Biochemist: The target is a tail fiber protein: MASILAPGNTAATSTDVVLAAGETATLGVYSAADGQLAGTMRFLVLMATPGADNVVADLTNHNRAVTVAGPGTFRVKRLASDGTAFGVFSEV

The starting antibody Fv is: VH: EVQLVQSGAEVKKPGSSVKVSCKASGYTFTNYKMHWVRQAPGQGLEWIGEIIPYSGRTKYNQKFKDRATLTVDKSTSTAYMELSSLRSEDTAVYYCARFGRRSGIYGFDVWGQGTLVTVSS VL: DIQMTQSPSSVSASVGDRVTITCKASQSIGFFYAWYQQKPGKSPKLLIYKANNLHSGVPSRFSDSGSGTDFTLTISSLQPEDFATYFCQQLMNKPYTFGGGTKVEIK

Predicted starting complex, target first:
Amino acid sequence: MASILAPGNTAATSTDVVLAAGETATLGVYSAADGQLAGTMRFLVLMATPGADNVVADLTNHNRAVTVAGPGTFRVKRLASDGTAFGVFSEV
Amino acid sequence: EVQLVQSGAEVKKPGSSVKVSCKASGYTFTNYKMHWVRQAPGQGLEWIGEIIPYSGRTKYNQKFKDRATLTVDKSTSTAYMELSSLRSEDTAVYYCARFGRRSGIYGFDVWGQGTLVTVSS
Amino acid sequence: DIQMTQSPSSVSASVGDRVTITCKASQSIGFFYAWYQQKPGKSPKLLIYKANNLHSGVPSRFSDSGSGTDFTLTISSLQPEDFATYFCQQLMNKPYTFGGGTKVEIK
């Protein structure tokens, strides 16, 4: 696995996950300690397209991971919150 | 039954290369990453690198990046690890291991039997 | 690189004993770690992954606990088949690193 966004509670975007056709990746949230996502904290799973990023999923307390399929470039955007620090992992 | 079967033991001279094979059976080869790990006699485990069989994409432990080469043959469901410029400290058992993510298992859930590579002058 | 410090290096124990093995990561790894059992002349076998998920066929006497940097494998009542070497592994960042191992020996 790899951390693509370090734990934090400020707005930030992960490094890119580039998938070839036929490849998949699991993208998910993690923390240094047990914790719940605050109700205002959101993680948006984005797929890059020419000129825009498109939301393809979000990550929540009861859906902390999603599998995405290539081809495509994916990234995860953390919105700012005042809760527990969460990062993002990838596993291709 | 899921299995990884490795090639047999090898004795090599310093400066030469070795290529170890790992044949997968009982699962869809291209759905799971393959990893390579070594264990020197009486020592712990050391990660060498990984390969995504579908694309052939690799990542290496920096320690090995100039000497290790991971490849696959999708038609035979076989992974290969080649280590060049062998030295006596490369004497170890070399394992292939599957990462079980596609089955929901976040660990090396299937291992080959190991291949002893002995490097001696 | 994340270093995994495993202790003790060996344990002498009797059947029925409670055995505790610890690993410490040099930085937080969350729940991204695994435990392996290795018998002499054999390849490692996955025991536990991602915080207390027992791999298929692993007896319930095996458990783990911990978070962040400190993790403990417990064998609640040691059986004859449990005499082996145990390794922790972090799966957070590459290179994936292993602890140095703990050999559990018959007393």

Every structure and effect on binding here is a model's prediction, with no assay behind it.

Numbering sequentially along each chain, does VH R101Y make this a weaker binder?

Structural biologist: Yes, it is predicted to be weaker. This CDR-H3 arginine hydrogen-bonds to the backbone of target T24 and E91 and the side chains of T24 and T26. The tyrosine variant cannot be placed reliably, perhaps because one hydroxyl cannot replace that network.

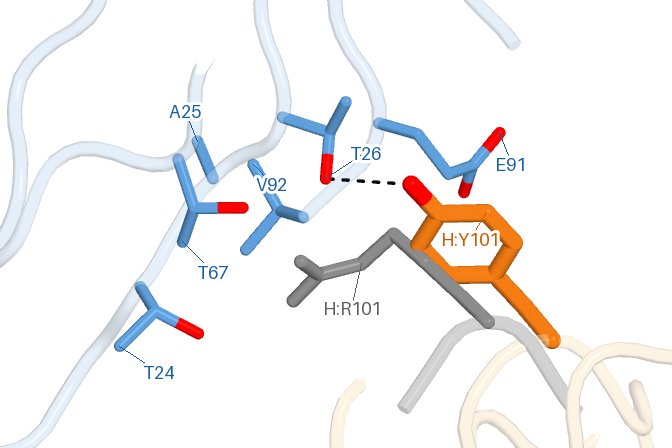
VH R101Y near target T24, T26 and E91, with the old side chain gray, the new one orange and target residues blue. In every panel, a dashed line is a polar contact in that particular model; the text follows the consensus of the predictions, so the two can differ.

Biochemist: Does VH R57E make it bind better?

Structural biologist: No, predicted binding is far worse. In CDR-H2, R57 forms a salt bridge with target E23 and a hydrogen bond to the V18 backbone. The variant has no dependable pose, but glutamate would presumably repel E23.

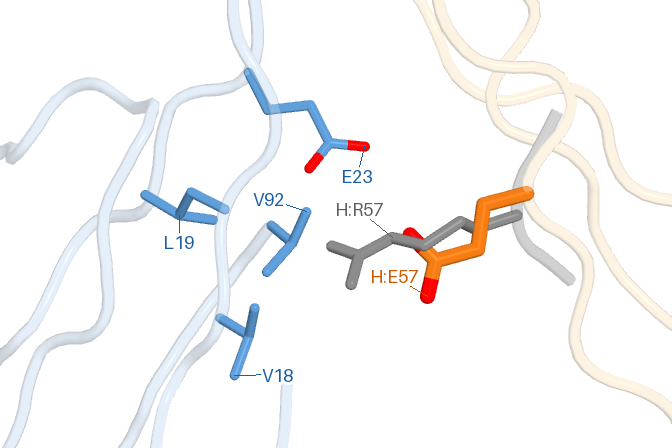
VH R57E near target V18 and E23.

Biochemist: How does VH Y54T change binding?

Structural biologist: It boosts predicted binding and joins the baseline. The CDR-H2 tyrosine rests against target A21 and G22. Threonine keeps only G22, while VH I52 gains contact with target E23. A smaller side chain may let the two loops settle together.

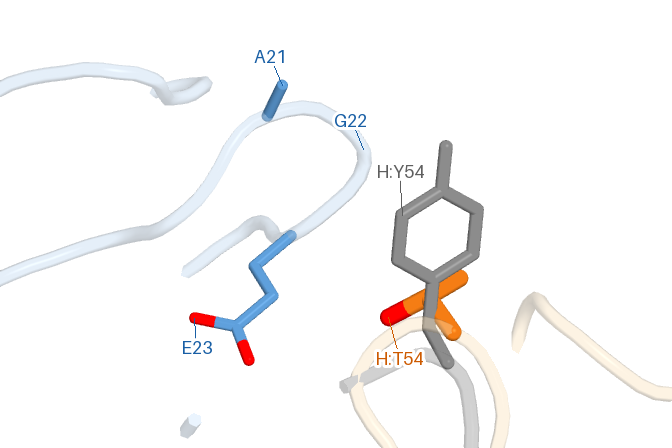
VH Y54T near target A21, G22 and E23.

Biochemist: Could VH F99Y boost affinity?

Structural biologist: No, it is expected to reduce binding sharply. F99 in CDR-H3 lies against target E91. The tyrosine variant's placement is uncertain, so I can only suggest that there is no room for its hydroxyl.

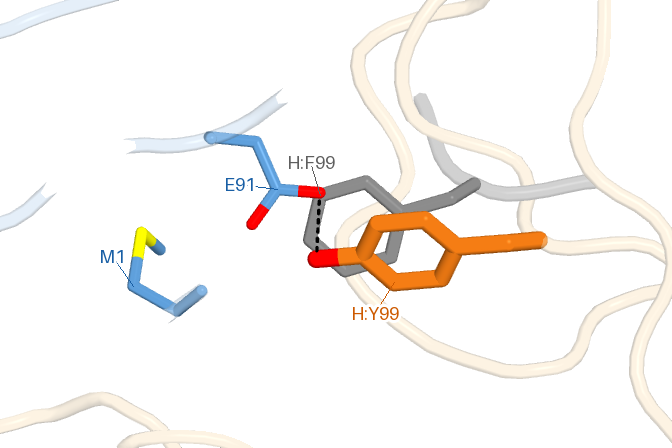
VH F99Y near target M1 and E91.

Biochemist: Should VH F99G go into affinity maturation?

Structural biologist: No, it severely undermines modelled binding. Glycine removes the ring that meets target E91, and no convincing pose emerges. Together with the tyrosine result, that suggests a space closely fitted to phenylalanine.

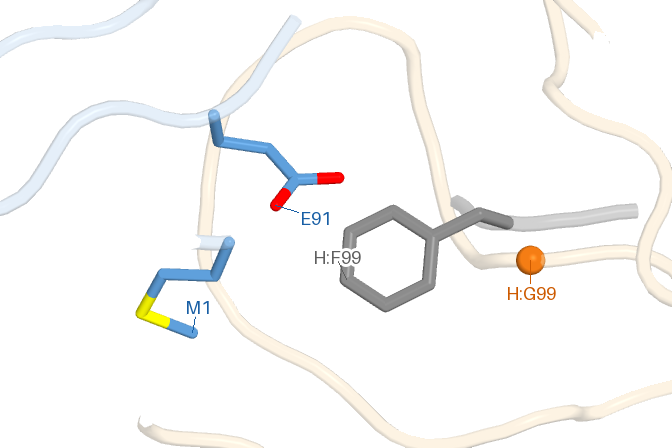
VH F99G near target M1 and E91.

Biochemist: Would leaving VH N31K off the panel mean missing a better binder?

Structural biologist: No, it is predicted to bind about the same. Neither side chain at this CDR-H1 position makes lasting contact with the target, so the added charge probably has no partner. The baseline keeps asparagine.

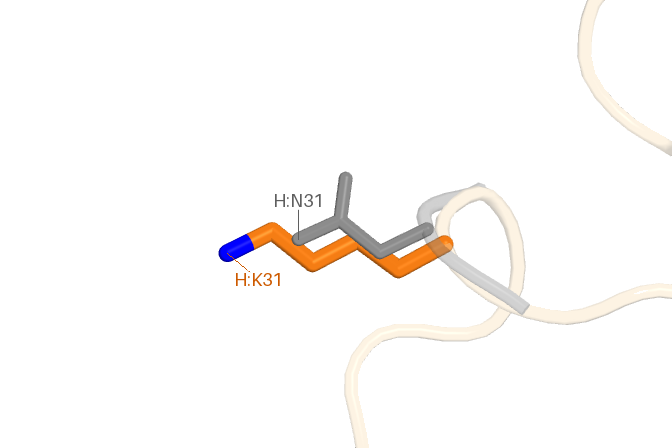
VH N31K, with no target residue close enough to draw.

Biochemist: Does VL F32N weaken the binder?

Structural biologist: Yes, computed binding is weaker. This CDR-L1 phenylalanine nestles against target M1, Y30 and F89, whereas asparagine reaches only M1. VL M92 gains contact with target S3, and VL Y96 a hydrogen bond to target E91, but these apparently cannot repay the lost aromatic packing.

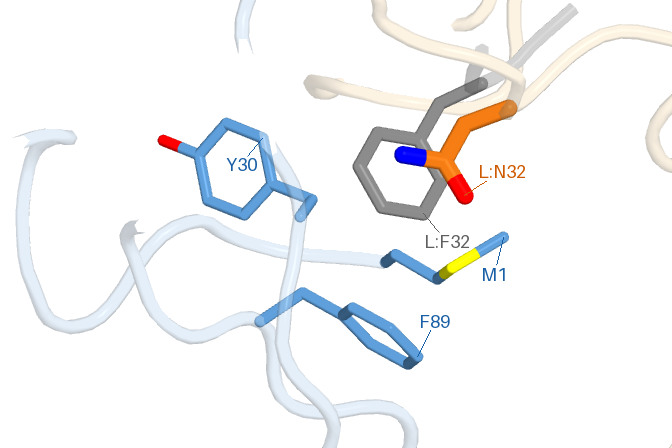
VL F32N near target M1, Y30 and F89.

Biochemist: Does VH S55Y improve binding?

Structural biologist: No, it is modelled as far worse. The CDR-H2 serine sits against target E23 and hydrogen-bonds to it. Tyrosine also has a hydroxyl, but on a bulky ring that may crowd the site. Without a trustworthy pose, that remains an inference.

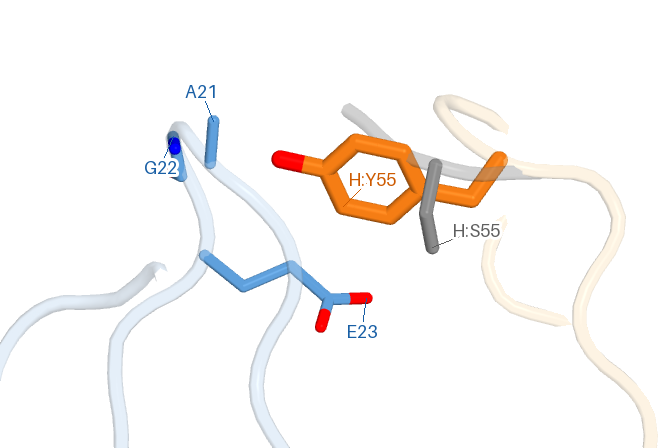
VH S55Y near target A21, G22 and E23.

Biochemist: What does VH R101Y do now that the baseline carries VH T54?

Structural biologist: It erodes predicted binding badly. The arginine makes the same hydrogen bonds here and leans on target A25, T26 and E91. Tyrosine again leaves the pose unresolved, so the CDR-H2 mutation does not seem to relax this requirement.

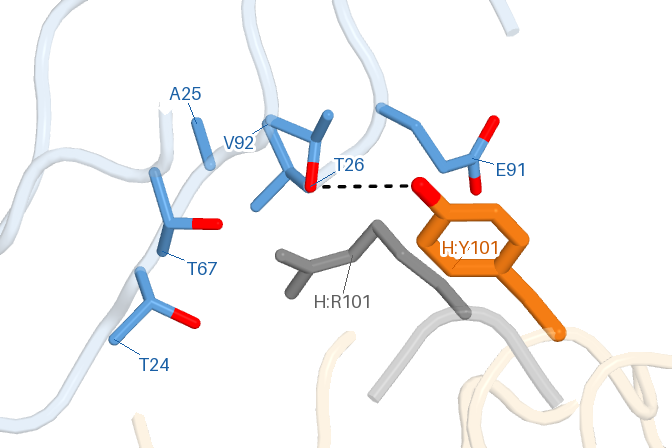
VH R101Y near target T24, A25, T26 and E91.

Biochemist: Could VL G30F raise affinity?

Structural biologist: Yes, it is expected to, and it enters the baseline. The CDR-L1 glycine only grazes target S31, while phenylalanine reaches target P7, Y30 and A32. The ring probably buries surface that glycine leaves uncovered.

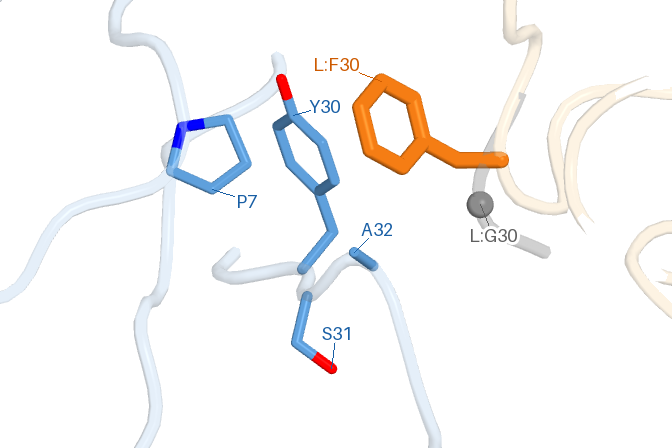
VL G30F near target P7, Y30, S31 and A32.

Biochemist: Should VH R101L be taken forward?

Structural biologist: No, it greatly undermines computed binding. The baseline arginine combines hydrogen bonds with packing against target A25, T26, E91 and V92. The leucine variant finds no reliable placement. Its side chain cannot hydrogen-bond, which suggests that nonpolar bulk is not enough here.

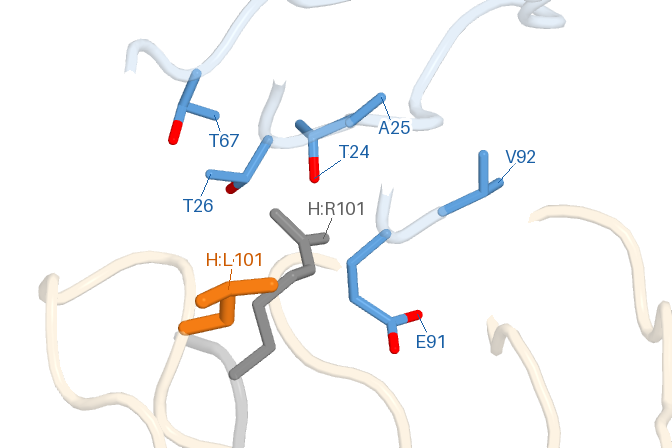
VH R101L near target T24, T26, E91 and V92.

Biochemist: If I skip VL F30N, do I miss a better binder?

Structural biologist: No, predicted binding declines. Asparagine still meets target Y30 but gives up P7 and A32, supporting the idea that the ring's broader coverage matters.

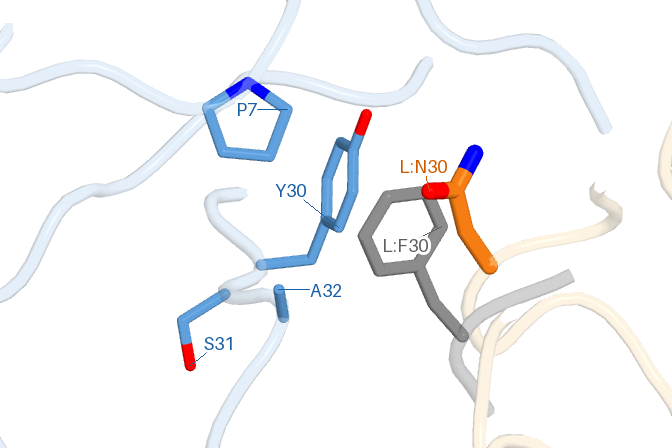
VL F30N near target P7, Y30 and A32.

Biochemist: Is VH Y106V a weaker binder or a stronger one?

Structural biologist: Much weaker, by prediction. The CDR-H3 tyrosine presses on target M1, while valine holds no consistent contact. VH T54 also loses the hydrogen bond it makes to the target G22 backbone in this baseline, and VH S55 and R101 lose packing on target E23 and A25, respectively. The ring may help steady the wider interface.

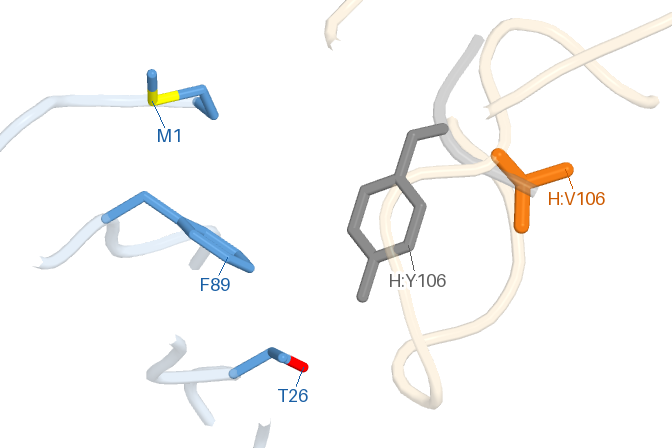
VH Y106V near target M1, T26 and F89.

Biochemist: Does VH R57K make it bind better?

Structural biologist: No, modelled binding is far worse. Lysine keeps the positive charge, yet loses the salt bridge to target E23 and merely brushes V18. The hydrogen bond from VH T54 to target G22 goes too. Arginine's reach and branched tip seem to matter beyond its charge.

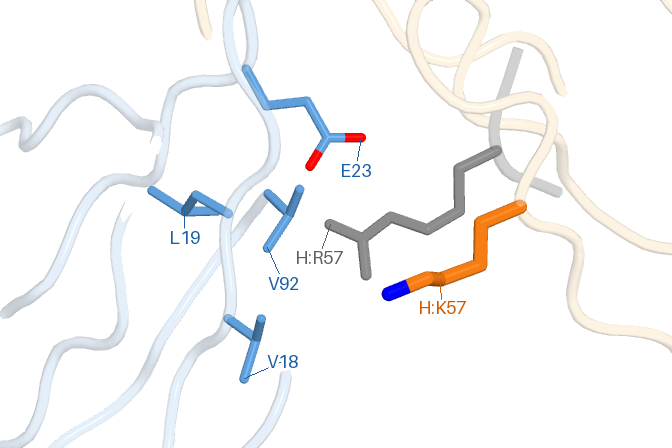
VH R57K near target V18 and E23.

Biochemist: How does VH I52W affect binding?

Structural biologist: It leaves predicted binding about level. The CDR-H2 isoleucine contacts target E23 and V92, whereas tryptophan contacts E23 and T24 in a shifted pose. VH T54 moves its hydrogen bond from the backbone of target G22 to that of A21, VH R102 bonds to the G22 backbone, and VH R101 reaches target T67. However, VH S55 and F99 lose packing on target E23 and E91, respectively. Gains and losses apparently cancel, and isoleucine stays.

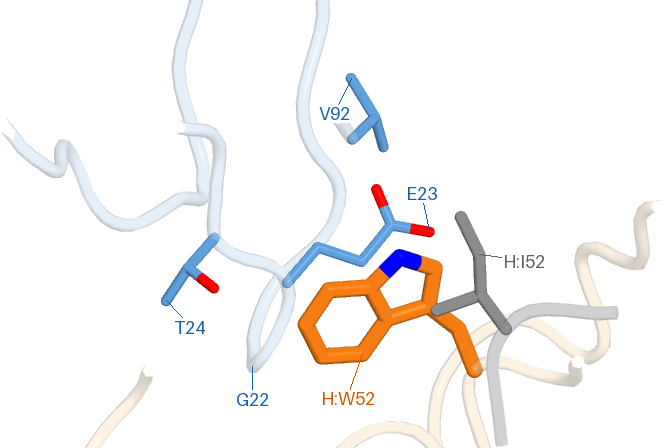
VH I52W near target E23, T24 and V92.

Biochemist: Could VH R57Y strengthen binding?

Structural biologist: No, a large drop is expected. A neutral tyrosine cannot reproduce the salt bridge to target E23, and the variant's pose is uncertain. Neither glutamate, lysine nor tyrosine stands in for this arginine.

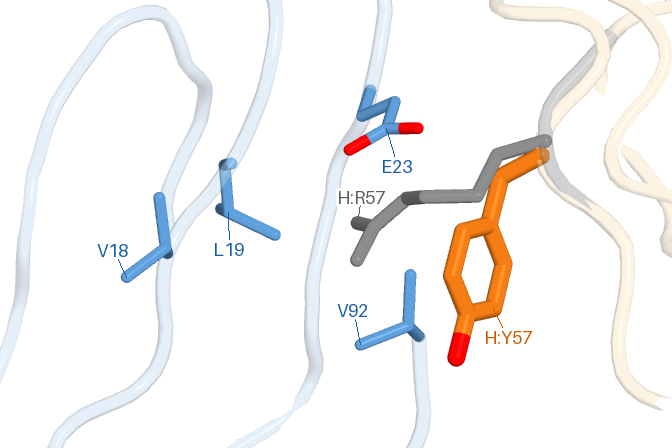
VH R57Y, laid onto the earlier design's pose, near target V18 and E23.

Biochemist: Should VL M92W go into affinity maturation?

Structural biologist: Yes, it boosts computed binding and joins the baseline. Going into this round, the CDR-L3 methionine only skims target M1, A2 and S3. Tryptophan fits against target M1, S3, Y30 and F89, and VH F99 gains contact with M1, although VL F30 loses target P7. The larger ring system probably fills this mostly hydrophobic patch better.

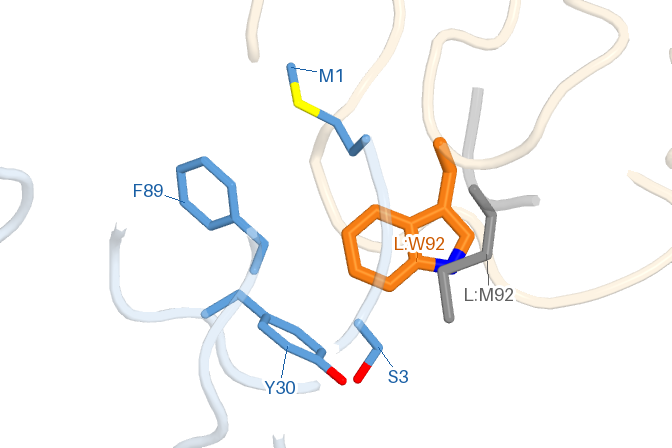
VL M92W near target M1, S3, Y30 and F89.

Biochemist: Would omitting VL F30Y cost me a better binder?

Structural biologist: No, predicted binding is about the same. Both rings contact target Y30, S31 and A32, so the hydroxyl seems to add little. Phenylalanine stays.

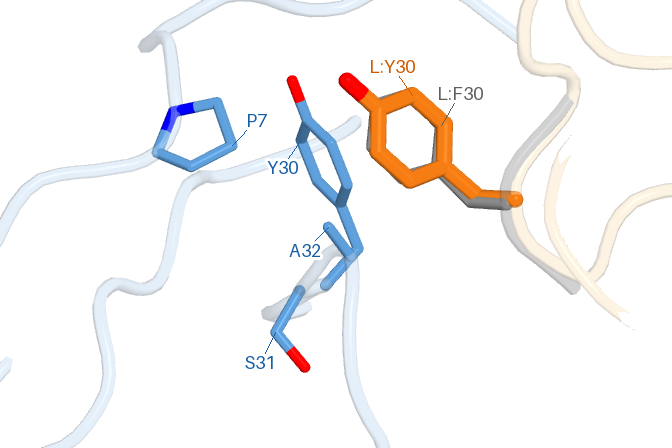
VL F30Y near target Y30, S31 and A32.

Biochemist: Which design ranks highest overall?

Structural biologist: The one carrying VH Y54T, VL G30F and VL M92W. It is predicted to bind far better than the start, with moderate confidence in its modelled interface.

Its sequence is: VH: EVQLVQSGAEVKKPGSSVKVSCKASGYTFTNYKMHWVRQAPGQGLEWIGEIIPTSGRTKYNQKFKDRATLTVDKSTSTAYMELSSLRSEDTAVYYCARFGRRSGIYGFDVWGQGTLVTVSS VL: DIQMTQSPSSVSASVGDRVTITCKASQSIFFFYAWYQQKPGKSPKLLIYKANNLHSGVPSRFSDSGSGTDFTLTISSLQPEDFATYFCQQLWNKPYTFGGGTKVEIK

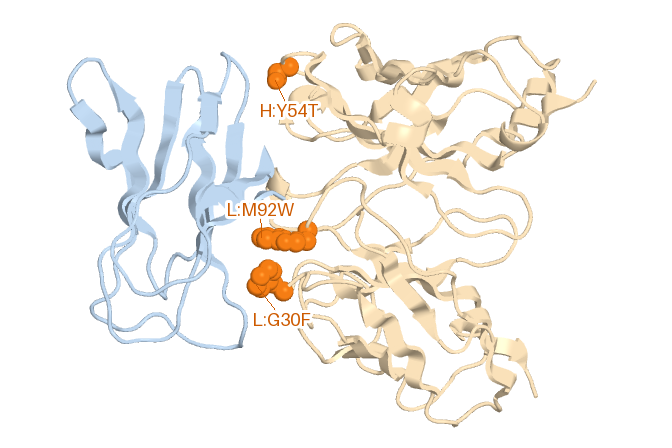
The whole final complex, with the target pale blue, the binder pale orange and the side chains that differ from the start as orange spheres.

Biochemist: So what does this target want from a binder?

Structural biologist: At the polar contacts, the predictions favor arginine at VH 57 for target E23, and at VH 101 for target T24, T26 and E91. Beside target G22 and E23, they favor small hydroxyl-bearing residues, VH T54 and S55. VH K33 also forms a salt bridge with target E91, and VL L91 and Y96 hydrogen-bond to the target M1 backbone, though no round tests those three.

Around target M1, Y30 and F89, the predictions favor aromatic rings: VH F99 and Y106, VL F32 and W92, and phenylalanine or tyrosine at VL 30. They argue against trading those rings for smaller side chains, putting tyrosine at VH 54, 55 or 99, or replacing either arginine, even with lysine at VH 57.